The target was an ASCH domain-containing protein from Bacillota.

Target sequence: MESTVKVLSLKEPWASLIAFGPKRIETRSWRTRYRGPLYIHASAARPSRSDPHIRELSELLPGREPACGLILCRCLLTGCVPMDEEFLSSMTDPTERLCGEYAPGRFAWLLGDVQVLSEPVPAKGRLGIWTFTLPDSQL

Starting minibinder: NNKEELLKQIRQIMARIKYLAKKFKNKKIRKKKKKEVKELIAQVKEMIAAGEDLEEILGMLKEFLEELKSMLRRHN

Structure prediction before any mutation:
Amino acid sequence: MESTVKVLSLKEPWASLIAFGPKRIETRSWRTRYRGPLYIHASAARPSRSDPHIRELSELLPGREPACGLILCRCLLTGCVPMDEEFLSSMTDPTERLCGEYAPGRFAWLLGDVQVLSEPVPAKGRLGIWTFTLPDSQL
Amino acid sequence: NNKEELLKQIRQIMARIKYLAKKFKNKKIRKKKKKEVKELIAQVKEMIAAGEDLEEILGMLKEFLEELKSMLRRHN
């Protein structure tokens, strides 16, 4: 049995920060009205080891190699809020701020219920929220 | 109307993306980007036909365009 699921691609290490780390807010320049189950895919792009921001983020994932090209976890997309002045002043968690880009005009996608897949699933990423067919054992 | 205007903007930004993908000086990168853009255009057509949110489609395309411009600066 197979089912169609919704998937969002992120570059490493941000995908792993959701699956294995503390990241629960995805920041984007665009909003979505989708709410519900969402699978997180690590895109094929390799992280730059020369980028000091990447190095700092990687310290939150000790001992882990980038998981490029794999669906890593499922979560629940529970909200999509604009980053207005009130949001930016009240969202002071330094770890979330490290794991995203917080600026006026952007959107905070609220993620919960993160569950790591028993086996990561190879997939070619697409832009935005895209659909993919998974066996029911991975739902 | 608003739907017509959003569709016009989507068409314009896709045309710009197609144009820029051809401007990479490195042949290997250019071939890869042209293939990615062809797949993106097919994806956008599927999303529009499925009645997906046009503002969401436009937003993800604007994000892709900015990434593409950044790559052009780095690789050219």

All structures and changes in binding described here were predicted by computation, and none was confirmed by measurement.

The first replacement, M to K at position 47, appeared beneficial to predicted binding. The methionine, in the binder's second helix, had made no lasting contact with the target, whereas the lysine hydrogen-bonded to the backbone of target I129. Lysine ends in a donor group that methionine lacks, which probably explained the gain. This mutant became the baseline.

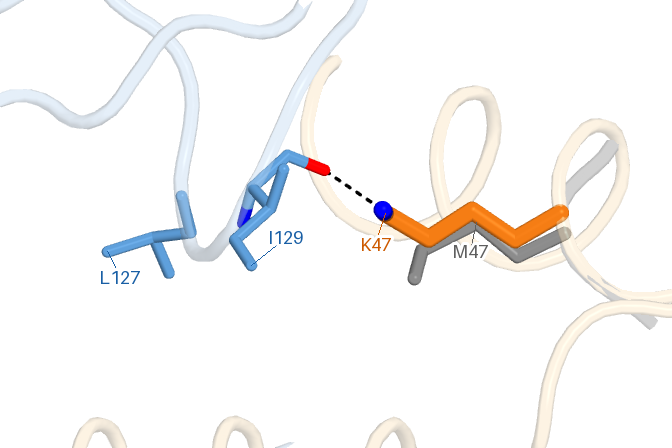
M to K at position 47 beside target L127 and I129, with the old side chain gray, the new one orange and target residues blue. These views use one predicted model apiece and draw its polar contacts as dashes; a bond that most other predictions lack is treated as absent in the text.

The mutant with K to F at position 35, also in helix 2, showed essentially unchanged binding in the model. The lysine had sat near another positive charge, target K124, and the phenylalanine only grazed that residue. Removing the likely repulsion brought no clear benefit, so K35 stayed.

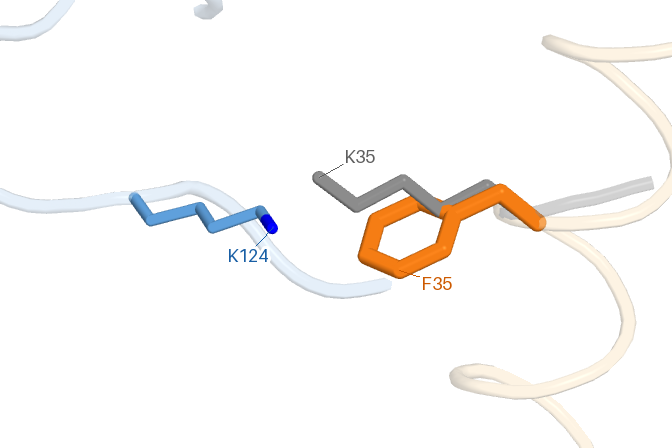
K to F at position 35, with target K124.

M to Q at position 60, in helix 3, was predicted to favor binding. The methionine had rested against target W30 and L127; glutamine kept both and added G128. Elsewhere, binder L61 came to lie against target L127, while binder E63 lost its hydrogen bond to target S29. The broader packing may have outweighed that loss. The baseline now carried K47 and Q60.

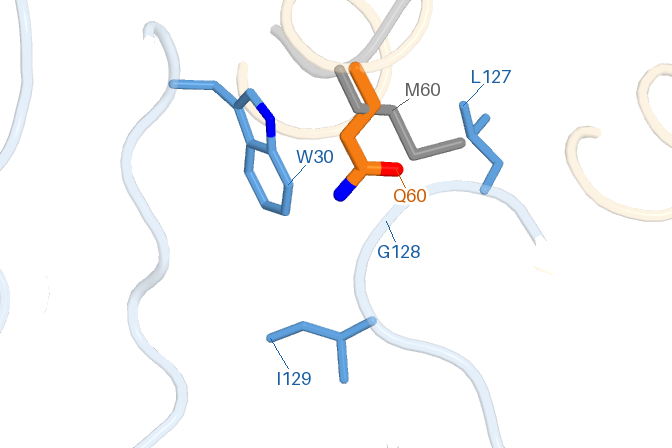
M to Q at position 60, with target W30, L127, G128 and I129.

With I to V at position 48, the binder was expected to hold the target much as before. Neither side chain at this helix 2 site made a stable contact with the target, so trimming one carbon presumably mattered little. The isoleucine was retained.

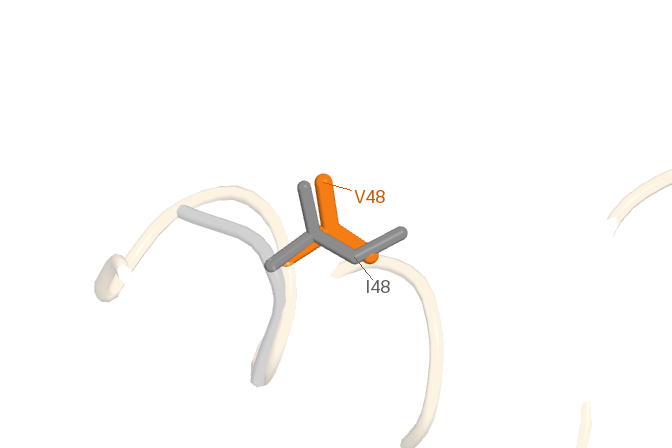
I to V at position 48, with no target residue near enough to draw.

For K to E at position 25, computed binding stayed put. The charge reversal fell in a binder loop where neither residue engaged the target consistently, and it was not carried forward.

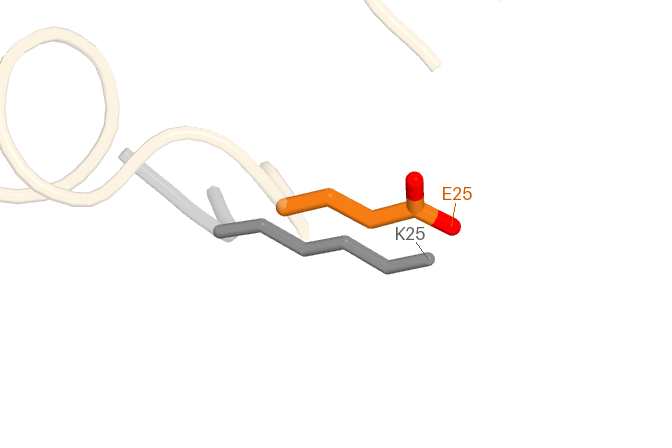
K to E at position 25, with no target residue close enough to show.

L to A at position 61, in helix 3, left predicted binding level with the baseline. Alanine gave up the leucine's packing against target L127, and binder Q43 stopped packing there too. Those contacts seemed dispensable, although the baseline kept its leucine.

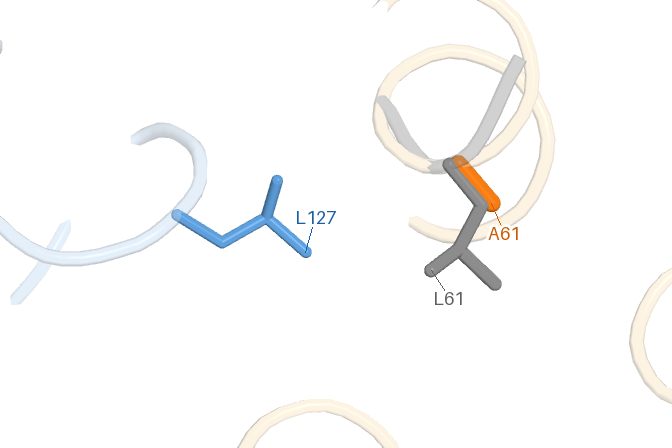
L to A at position 61, with target L127.

E to P at position 63 appeared inconsequential for modelled binding. The glutamate in helix 3 had formed a salt bridge with target R28 and had both hydrogen-bonded to and leaned on target W30. Proline merely brushed S29 and W30 of the target, and it usually strains a helix, so the contacts did not explain this tolerance. E63 remained.

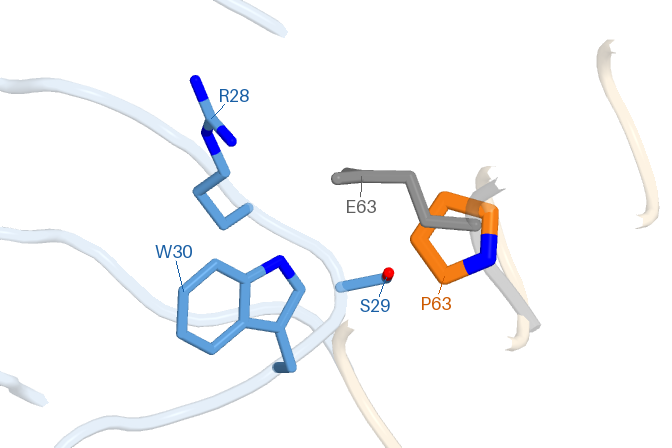
E to P at position 63, with target R28, S29 and W30.

The mutant with G to R at position 59 showed far poorer predicted binding. The glycine in helix 3 had lain just within reach of target S29 and W30, and with arginine the binder could not be placed reliably. There was probably no room for a long, positive side chain so near the target's own arginines. Glycine stayed.

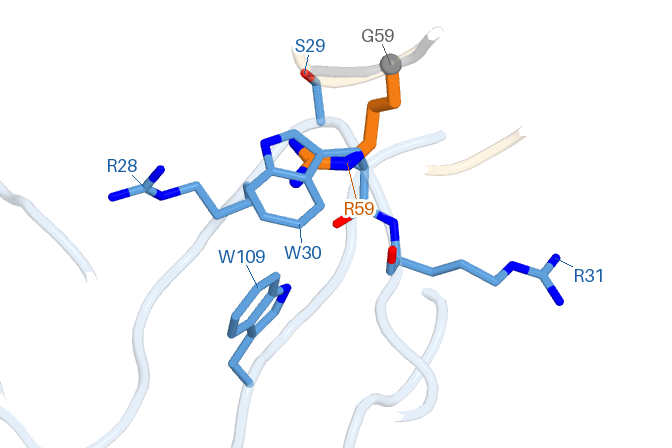
G to R at position 59, laid onto the earlier design's pose, with target R28, S29, W30, R31 and W109.

E to M at position 63 was computed to disfavor binding and was dropped. Methionine lay against target R28 but could not pair with its charge, and the contacts with target W30 disappeared. Since proline had shed the same polar bonds without penalty, their loss was at most a partial explanation.

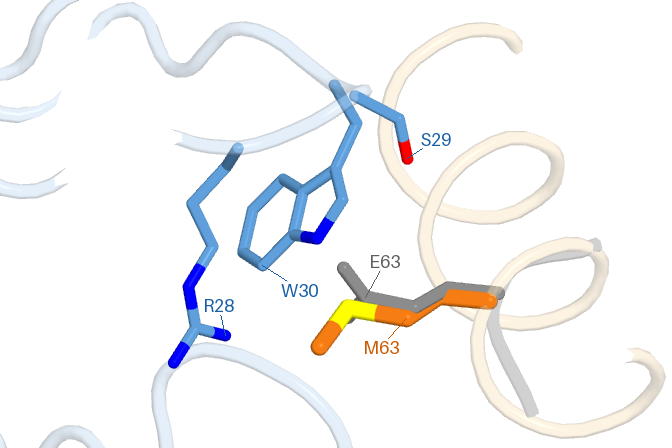
E to M at position 63, with target R28, S29 and W30.

With E to R at position 56, the binder was predicted to hold the target much more loosely. The glutamate in helix 3 had nestled against target W30 and T32 and hydrogen-bonded to T32. Arginine left the complex without a dependable arrangement, perhaps because its longer side chain could not reproduce that fit. The baseline stood.

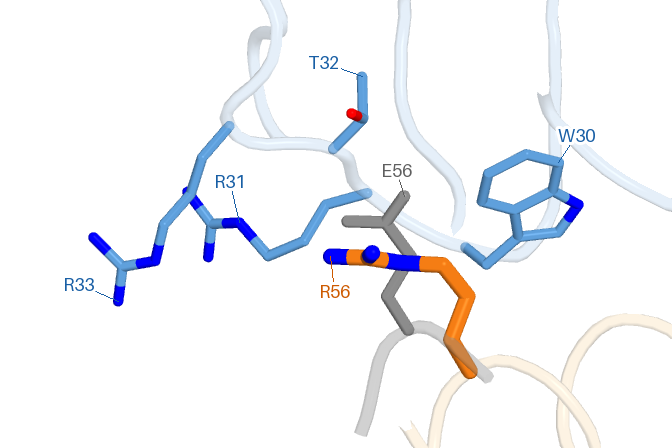
E to R at position 56, with target W30, R31, T32 and R33.

For L to K at position 61, modelled binding went down sharply. Lysine scarcely reached target L127, binder E39 lost its salt bridge to target K124, and binder Q43 no longer packed against target R126 and L127. Alanine had been tolerated, so the likely trouble was a long, charged chain beside a hydrophobic contact. The mutant was set aside.

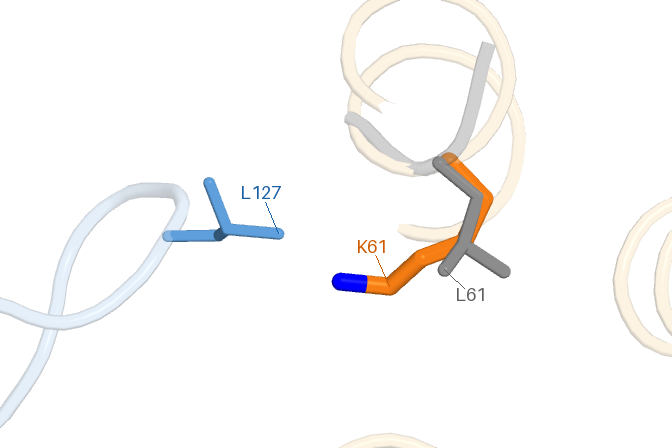
L to K at position 61, with target L127.

Q to L at position 60 lowered predicted binding relative to the baseline. Leucine met the same target residues, W30, L127 and G128, but its neighbors' contacts changed. Binder E63 regained its hydrogen bond to target S29 and lost its salt bridge to R28, while binder E67 parted from target K11 and binder L61 from target L127. The branched side chain may have seated helix 3 differently. Q60 was kept.

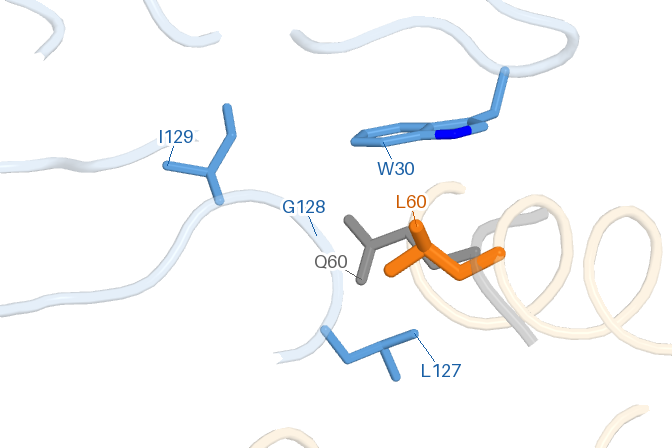
Q to L at position 60, with target W30, L127, G128 and I129.

L to Y at position 61 appeared detrimental to computed binding and was not adopted. Tyrosine lost the contact with target L127 and found no steady substitute. Because alanine had lost it harmlessly, the ring's bulk was the more plausible cause.

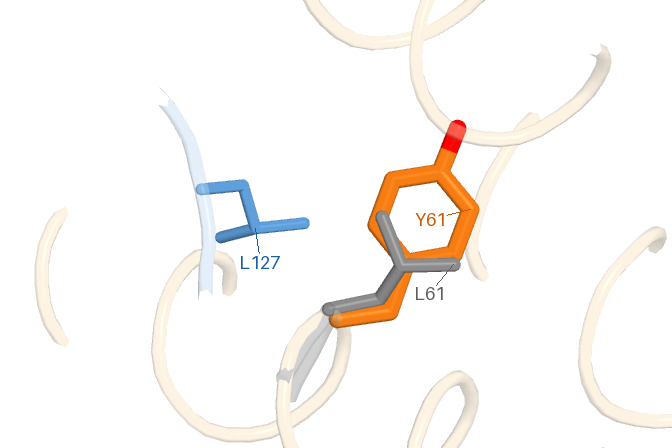
L to Y at position 61, with target L127.

The mutant with K to E at position 47 showed much poorer binding in the model. The hydrogen bond to the backbone of target I129 dwindled to a glancing contact, and binder Q43 and L61 stopped packing against target L127, though binder E63 recovered its bond to target S29. Glutamate cannot donate to a backbone carbonyl and may have been repelled by it. K47 stayed.

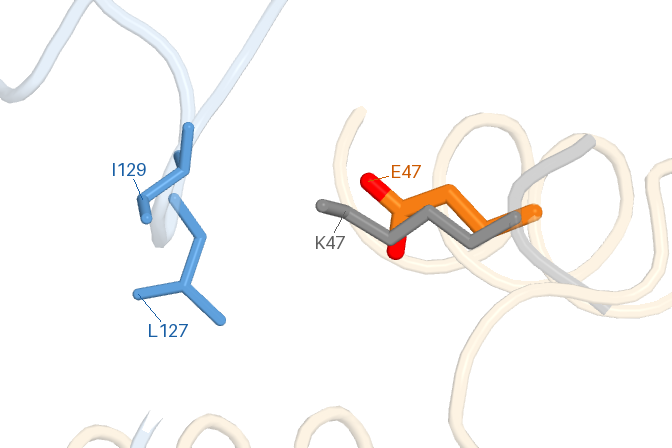
K to E at position 47, with target L127 and I129.

E to D at position 56 was predicted to disfavor binding strongly. Aspartate, with the same charge but one carbon fewer, formed a salt bridge with target R31 in place of the contacts with W30 and T32. Negative charge alone was apparently insufficient without glutamate's reach, and the replacement was discarded.

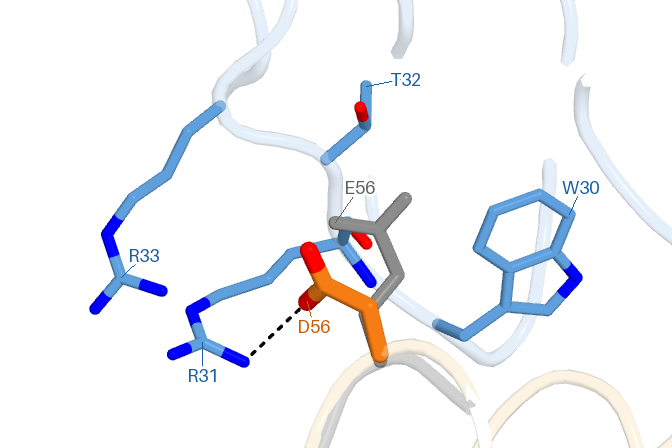
E to D at position 56, with target W30, R31, T32 and R33.

With E to H at position 63, the binder was expected to bind far more loosely. Histidine only skimmed target S29, forfeiting the bonds to R28 and W30, and binder L61 slipped off target L127. The ring may have fitted poorly, though the contacts left it unclear why proline had fared so much better. The baseline was unchanged.

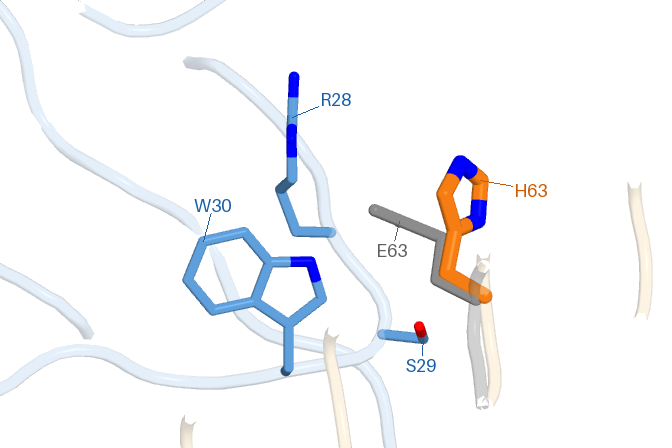
E to H at position 63, with target R28, S29 and W30.

For E to Y at position 56, computed binding fell steeply. No trustworthy bound arrangement emerged, so no new contacts could be assigned. A rigid aromatic ring probably could not follow glutamate's path along target W30 and T32, and E56 was retained.

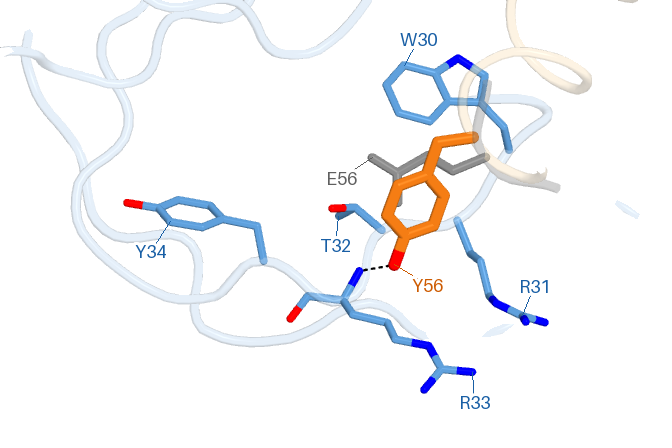
E to Y at position 56, with target W30, R31, T32, R33 and Y34.

E to W at position 56 put predicted binding far below the baseline and was not kept. The binder's placement was again uncertain, consistent with a site at target W30 and T32 that suited glutamate's particular length and hydrogen bonding.

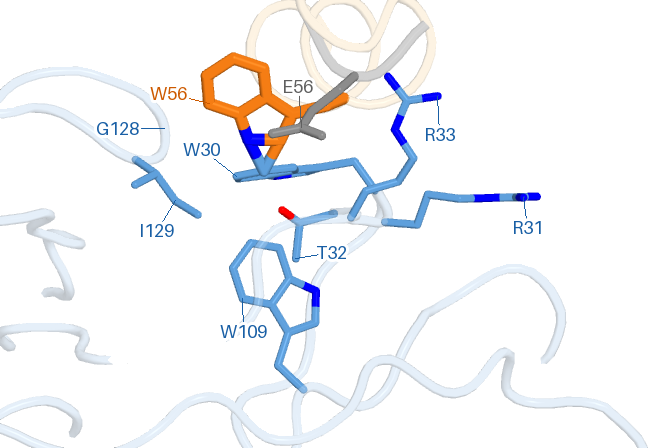
E to W at position 56, with target W30, R31, T32, R33, W109, G128 and I129.

The best design overall combined M to K at position 47 with M to Q at position 60. It was predicted to bind better than the starting minibinder, and its interface was modelled with confidence.

Final sequence: NNKEELLKQIRQIMARIKYLAKKFKNKKIRKKKKKEVKELIAQVKEKIAAGEDLEEILGQLKEFLEELKSMLRRHN

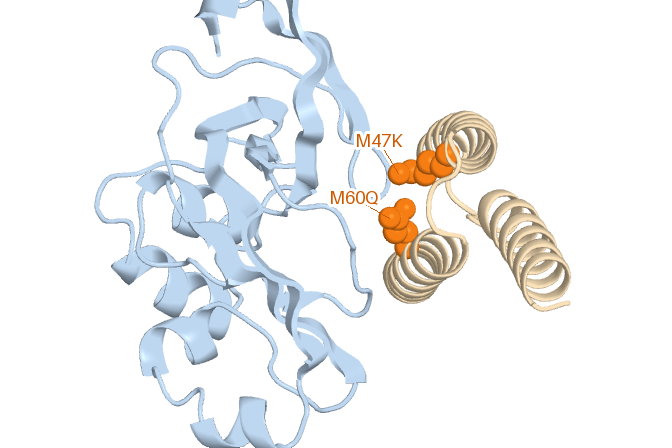
The whole final complex, with the target pale blue, the binder pale orange and the replaced side chains K47 and Q60 as orange spheres.

The predictions favored a binder that laid two helices against the target's loops around W30 and L127. In helix 2, position 47 did best with lysine, a long donor reaching the backbone of target I129. In helix 3, the preferences were glutamate at 56 against target W30 and T32, glutamine over methionine or leucine at 60, and glycine over arginine at 59. Position 61 accepted leucine or alanine, and glutamate at 63 paired with target R28, matched only by proline among the replacements tried.

Other modelled contacts were never probed by replacement. Binder L40, Q43 and F64 gathered around target L127, while binder E39, D53 and E67 formed salt bridges with target K124, R33 and K11, respectively.

The predictions argued against a negative charge at binder position 47, a shorter, positive or aromatic side chain at 56, arginine at 59, lysine or tyrosine at 61, and methionine or histidine at 63.